User: The target is a HIT family protein from a Candidatus Woesearchaeota archaeon: MGSPLTPEIIEELKSISQLSVEEQKKVLPSFLKKLTPEQIEYIKNQQLEQQEECLFCSMVNGNIKIKKVYEDLDYLAFLDIKPANPGHTLVIPKEHIQFSTHLTNPKIFDIANRIADSIYKNLGKNTNIFVANGTDAGQRLNHLAVHVIPRDKGDGVTIGWQGKEVKEDELDKIASKIRIEIKEKEPEKEEKADEFIEYDDLRIP

The starting design is a 77-residue minibinder: GDPALLRAIILFMNFNQGLAYFEDYGDQFDEEDIENFFRRLIRRLEEILEEEPSEDIEDLLDAMRRKFRRFRRARRR

Predicted starting complex, target first:
């Protein structure tokens, strides 16, 4: 099967590859926007075929030593070695999977949550859990990592955004495009008075 | 061909990502593990070149070797 990439695209990619990683972050988004979905898929498949050259895969294989926090048959978690805060942990699949949306089950997020709970219980710190899917979201390596970050007041870690005004019809259009499902709520079971229901997970100021 | 060159380009990008990572974080890793990682990537690019000789792939290999030598010198300090 012939390559869907033109010589001009390959030459531009070669030029980008010779830039620093920081400079690549600036130019890759514009480059990728020029490509068709078929061209992007072709490049992604070639990256997956070279998974042995991945830094995280080398850690999974034991070729690079790490400070393990969790391990099972499919997943590995270890301390970030230049952490945002002490205890900053990365949870990765042992299989070379690039995006969380390509996972076959959600177990990686259960593991991340269990690590966050351990951080709270043993270090006394609240946490953020986040994942970056793609370069525009801040993904640095082509291997999925879920971050668990212990937080302190005034710790200098910035998570936030400047809000944007969006018209009602734009909100409706976007919601329609990304909607996966809205289910009617099933009738609640009647519960006894001595049962406690936790509501602390609500986002209340 | 195009497939070999694309593979070489992707390998070179992985090499550069690793360089940036270990320049920032390398003090916490075994030096032999770091060097073996980069030597494996260099060897993989050499294999691609042997399969399909190309000036473009030779240029990437030369650049990879120069970057590795520079990295090693910086760490001996």
């Amino acid at each position: 099967m012939g390559s869907p990439l033109t010589p001009e695209i390959i030459e531009e990619l070669k030029s980008i590859s010779q830039l620093s990683v920081e400079e690549q972050k600036k130019v890759l988004p514009s480059f990728l926007k020029k490509l068709t979905p078929e061209q992007i898929e072709y490049i992604k498949n070639q990256q997956l075929e070279q998974q042995e050259e991945c830094l995280f895969c080398s850690m999974v294989n034991g070729n690079i030593k790490i400070k393990k926090v969790y391990e099972d048959l499919d997943y590995l978690a270890f301390l970030d070695i230049k952490p945002a805060n002490p205890g900053h942990t990365l949870v990765i699949p042992k299989e070379h999977i690039q995006f969380s949306t390509h996972l076959t089950n959600p177990k990686i997020f259960d593991i991340a949550n269990r690590i966050a709970d351990s951080i709270y219980k043993n270090l006394g710190k609240n946490t953020n859990i986040f994942v970056a899917n793609g370069t525009d979201a801040g993904q640095r390596l082509n291997h999925l990592a879920v971050h668990v970050i212990p937080r302190d007041k005034g710790d200098g870690v910035t998570i936030g955004w400047q809000g944007k005004e969006v018209k009602e019809d734009e909100l409706d259009k976007i919601a329609s495009k990304i909607r996966i499902e809205i289910k009617e709520k099933e009738p609640e079971k009647e519960e006894k008075a001595d049962e406690f229901i936790e509501y602390d997970d609500l986002r209340i100021p | 061909g195009d497939p070999a060159l694309l593979r070489a380009i992707i390998l070179f990008m992985n090499f550069n990502q690793g360089l940036a990572y270990f320049e920032d974080y390398g003090d916490q890793f075994d030096e032999e593990d770091i060097e073996n990682f980069f030597r494996r990537l260099i060897r993989r690019l050499e294999e691609i070149l042997e399969e399909e000789p190309s000036e473009d792939i030779e240029d990437l290999l030369d650049a990879m070797r120069r970057k590795f030598r520079r990295f090693r010198r910086a760490r001996r300090r």

Where does it sit on the target?

Expert: The binder's first helix lies along a helical surface that includes target I10, L13, K14, S17, Q46 and Q50. The following loop and second helix reach target E53, L55, I64, K65 and I81, while the third helix meets target K14. All structures and outcomes here are model predictions, untested by experiment.

User: What does the substitution L6->Y do in the binder's first helix?

Expert: This mutant is predicted to bind worse than the starting design. The leucine nestles against target L5, Y42 and Q46, whereas the tyrosine version has no reliably modelled position on the target. A rigid ring with a polar tip may be too large for that space. Leucine stays.

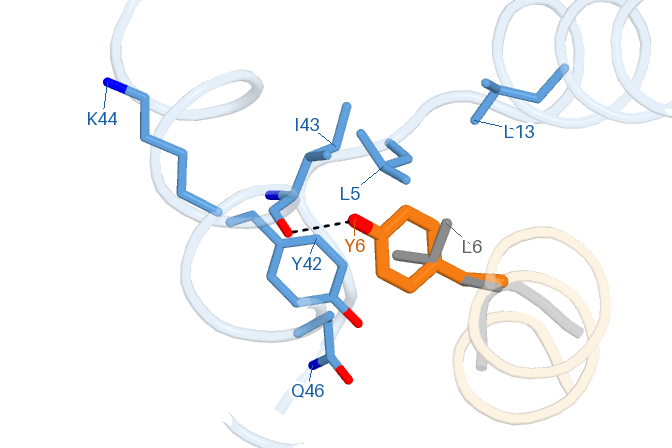
L6->Y near target L5, Y42 and Q46, with the old side chain gray, the new one orange and target residues blue. In every panel, a dashed line is a polar contact in that particular model; the text counts only contacts that most of the models share.

User: And next door, L5->M?

Expert: Predicted binding is unchanged. The leucine touches target I10, and the longer methionine reaches K14 as well. Binder L6 picks up target I43, but binder D2 loses target I10 and binder L60 loses target K14. These shifts may cancel, and the substitution is not kept.

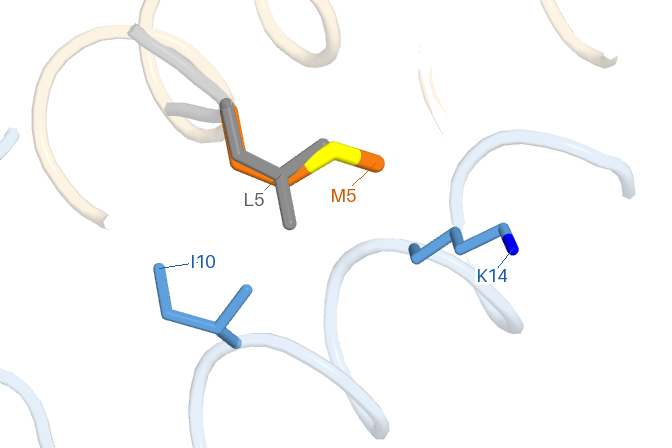
L5->M beside target I10 and K14.

User: What about I10->H, F37->M and D56->Y together, one in each helix?

Expert: The mutant is predicted to bind about as well as the starting design, which remains the best design so far. Histidine keeps the isoleucine's contacts with target Q46 and Q47 but loses Q50. Methionine holds target L55 and I64 but gives up the phenylalanine's C54 and S58. Tyrosine trades the aspartate's salt bridge with target K14 for a hydrogen bond to S17, and removes a negative charge near target E11. Gains could be masking losses.

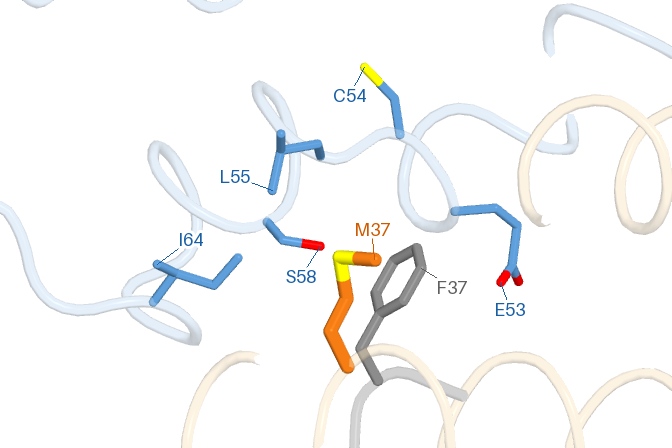
F37->M among target C54, L55, S58 and I64.

User: How does N14->D fare with D56->L and L60->I?

Expert: Predicted binding is reduced, so all three are dropped. Binder N14 only grazes target Q50 and E53, while binder D56 and L60 both rest on target K14. The mutant gives no dependable complex. An aspartate near target E53 could be repelled, and leucine cannot form the salt bridge with K14, but the cause is not isolated.

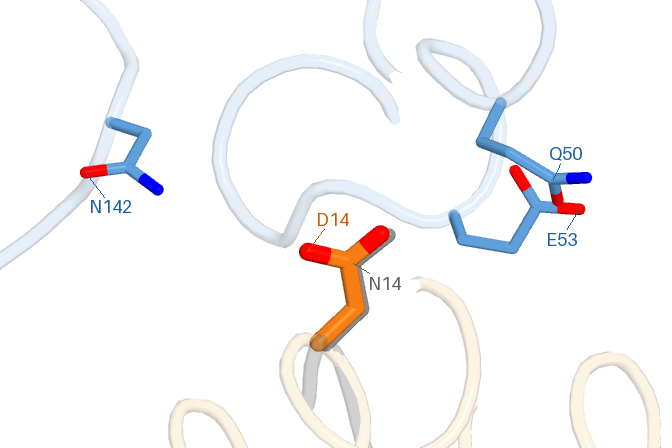
N14->D near target Q50, E53 and N142.

User: What happens with M13->F, midway along the first helix?

Expert: This mutant is predicted to bind far better and becomes the best design so far. Methionine touches only target S17, but phenylalanine also packs against L13, I16 and Q24. The broad ring probably fills a partly hydrophobic hollow that methionine leaves open. Elsewhere, binder R7 gains target Q46, binder Y21 gains target F56, and binder N16 adds a hydrogen bond to the backbone of target L19.

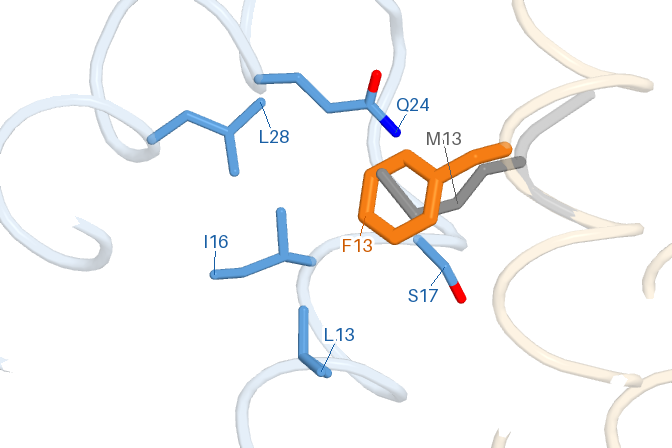
M13->F among target L13, I16, S17 and Q24.

User: With F13 in place, what do I9->Y, D33->T and R40->H do?

Expert: They reduce predicted binding sharply and are discarded. Binder I9 packs against target L13 and K14. In the second helix, D33 forms a salt bridge and a hydrogen bond with target K65, and R40 hydrogen-bonds to target S58 and the E52 backbone. No convincing arrangement emerges for the mutant. Crowding by tyrosine, the lost charge at 33 or histidine's shorter reach could each contribute.

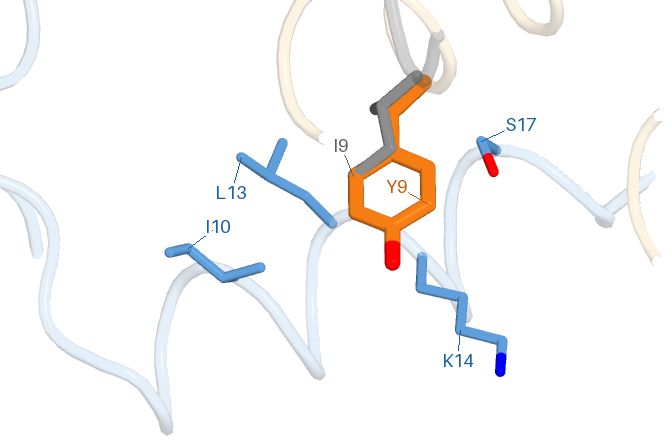
I9->Y near target I10, L13, K14 and S17.

User: And N16->L with D56->W and L60->Q?

Expert: This combination is predicted to bind much worse, and none of it is carried forward. Binder N16 hydrogen-bonds to the backbone of target S17 and L19, which a leucine side chain cannot do. The other substitutions remove the salt bridge to target K14 and a hydrophobic side chain lying against K14 and Q18. The mutant's placement is too uncertain to show which matters most.

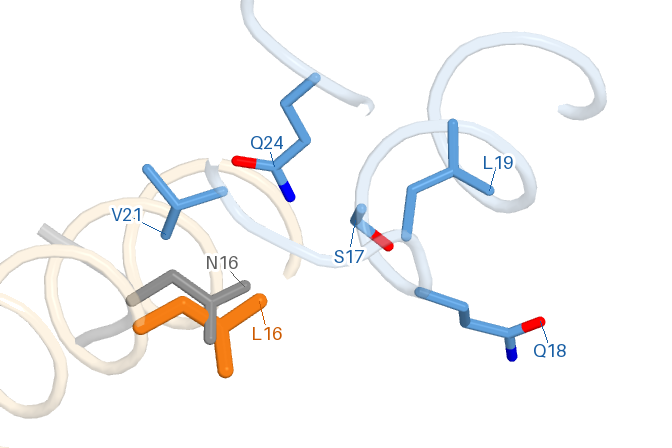
N16->L near target S17, Q18 and L19.

User: What about F12->M alone, in the first helix?

Expert: There is no real change in predicted binding. Phenylalanine lies against target S17 and Q18, while methionine keeps only S17, and binder N16 loses its bond to target L19. This polar patch does not seem to need a ring. The best design so far keeps F12.

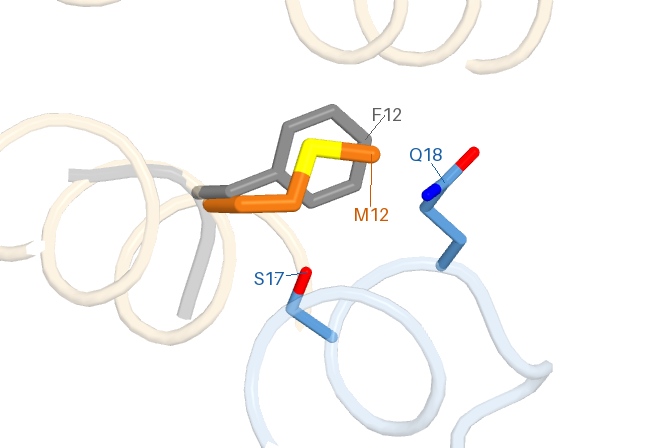
F12->M beside target S17 and Q18.

User: What does Q28->Y do at the end of that helix?

Expert: It makes predicted binding worse, so glutamine stays. Both side chains pack against target I81 and K82, but tyrosine lacks the glutamine's hydrogen bond to the I81 backbone. Binder R7, Y21 and R40 also lose contacts, suggesting that the bulky ring may nudge the binder out of position.

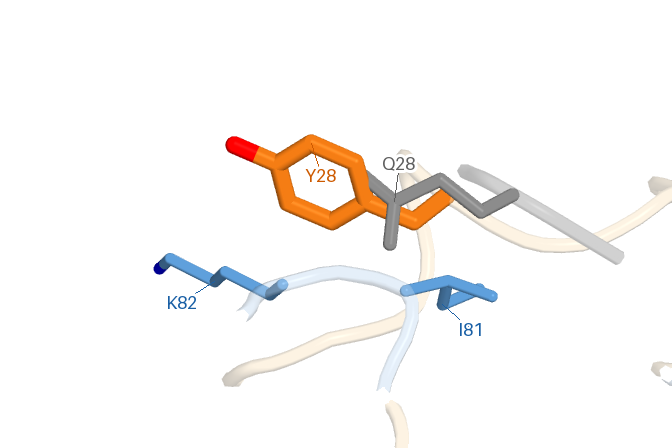
Q28->Y beside target I81 and K82.

User: How about L11->T, also in the first helix?

Expert: Predicted binding is improved, and this mutant takes over as the best design so far. Leucine simply leans on target E53. Threonine keeps that contact and hydrogen-bonds to both Q50 and E53. A small hydroxyl-bearing side chain plausibly suits these polar neighbors better, even though binder Y21 loses target M59 and binder F37 loses target I64.

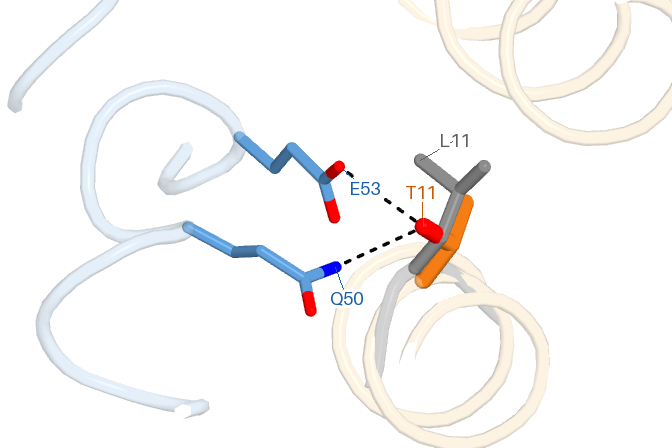
L11->T beside target Q50 and E53.

User: Building on that, what does F37->Y do in the second helix?

Expert: It leaves predicted binding level, and it is not kept. Tyrosine preserves the packing against target L55 and S58, reaches I64 and hydrogen-bonds to the E53 backbone. The added contacts do not explain the flat result, though the cost of taking a hydroxyl out of water might offset them.

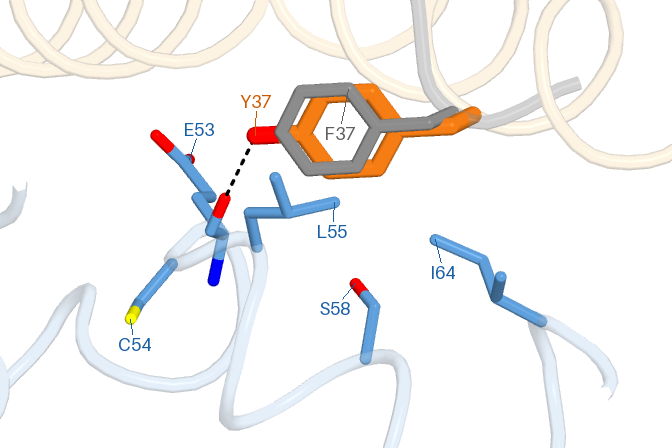
F37->Y among target E53, L55, S58 and I64.

User: What if F12->M is combined with Q28->G and F29->Y?

Expert: The mutant is predicted to bind better, and all three substitutions enter the best design so far. Methionine here touches target S17 and Q18, just as phenylalanine does. Glycine only brushes target I81, which glutamine packs against. In the loop, tyrosine keeps the phenylalanine's contacts with target M59, I64 and I81.

These contacts offer no clear reason for the gain. Glycine may ease the turn out of the first helix, but it is not separated from Y29, and F12->M alone is neutral only in an earlier design.

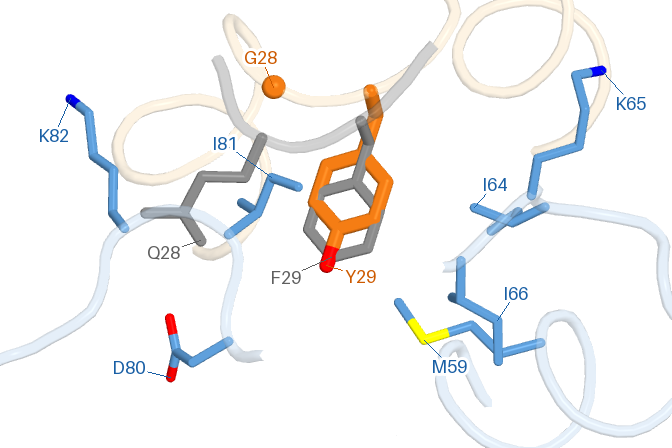
Q28->G and F29->Y near target M59, I64, I81 and K82.

User: What do L5->M, Q17->N and Y21->F do, all in the first helix?

Expert: Together they lower predicted binding and are set aside. Methionine again adds target K14 to I10, and asparagine packs against target L141, which glutamine only skims. Phenylalanine keeps the tyrosine's contacts with target L55 and M59 but loses L141. Binder I9, M12 and Y25 also shed contacts. Since L5->M alone is neutral in the starting design, suspicion falls on positions 17 and 21, without settling on either.

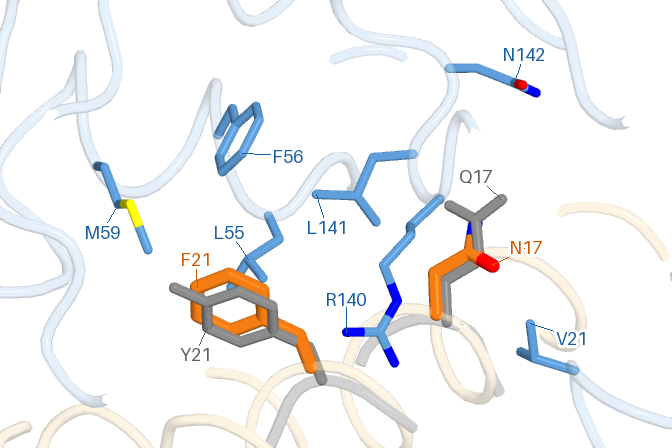
Q17->N and Y21->F near target L55, M59 and L141.

User: And Y25->R, further along the same helix?

Expert: Binding is predicted to stay about the same, so tyrosine remains. It packs against target I81, K82 and R140 and hydrogen-bonds to R140. Arginine keeps I81 and K82 and forms a salt bridge with target D80, but puts a positive charge close to R140. Attraction and repulsion may roughly balance.

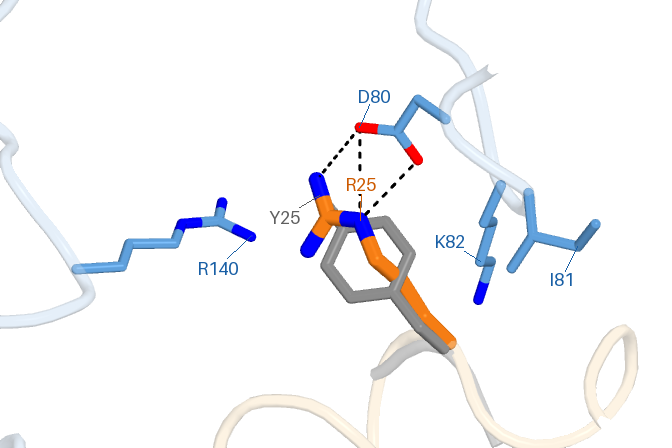
Y25->R among target D80, I81, K82 and R140.

User: What about D2->L, L6->Q and L60->D?

Expert: Predicted binding falls steeply, and the mutant is not adopted. Leucine at 2 reaches target Q46, whereas the aspartate hardly meets the target. However, Q6 loses the leucine's packing against target L5, Y42 and Q46, and D60 loses that against K14 and Q18. Neither finds a stable new partner, and binder I9 comes away from target I10 and L13. Making both leucines polar probably loosens this end of the interface, though the individual effects are unknown.

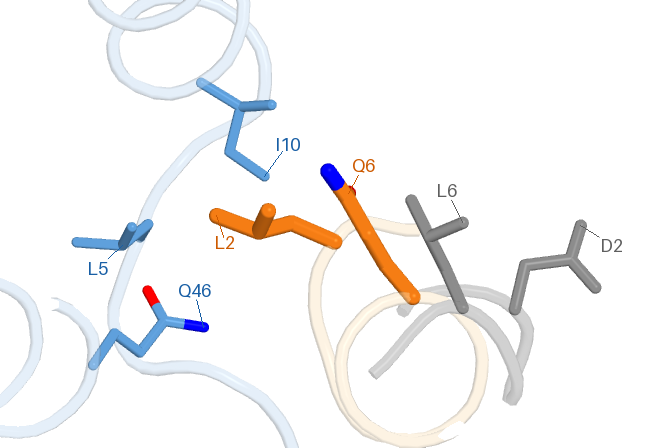
L6->Q and D2->L near target L5, I10 and Q46, with the old binder laid onto the new pose.

User: Which design comes out best overall?

Expert: The one carrying L11->T, F12->M, M13->F, Q28->G and F29->Y. It is predicted to bind far better than the starting design, with a confidently modelled interface.

Its sequence is: GDPALLRAIITMFNFNQGLAYFEDYGDGYDEEDIENFFRRLIRRLEEILEEEPSEDIEDLLDAMRRKFRRFRRARRR

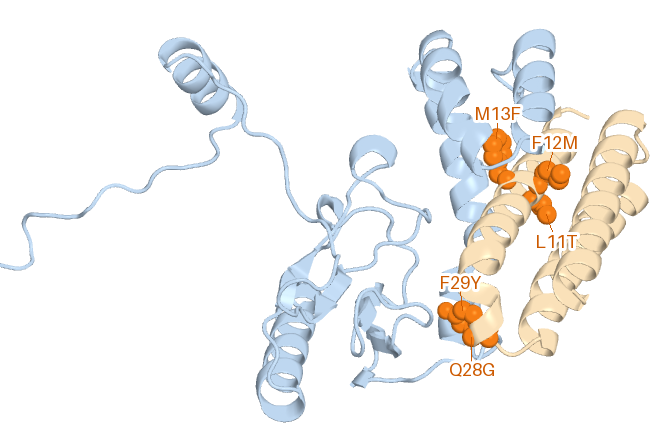
The final complex, with the target pale blue, the binder pale orange and side chains that differ from the start as orange spheres.

User: So what does this target want from a binder?

Expert: The predictions most clearly favor phenylalanine at binder position 13, against target L13, I16, S17 and Q24, and a small hydrogen-bonding threonine at 11, facing target Q50 and E53. They also favor M12, G28 and Y29 as a group.

Around these, the best design keeps aliphatic side chains at binder 6, 9 and 60, and aromatic ones at 21 and 29 against target L55, M59 and I81. Binder N16 bonds to the target backbone, binder D33 and D56 pair with target K65 and K14, and binder R44 pairs with target E52 and E53. Most of these are changed only in groups or not at all, so their separate importance is uncertain. Binder positions 5, 12, 25 and 37 tolerate the single substitutions tried.

The predictions disfavor tyrosine at binder 6 or 28 and, more tentatively, replacing L60 or N16, or putting an acid at 14 near target E53. They favor side chains whose size and polarity match the local surface, since extra contacts alone do not reliably improve a design.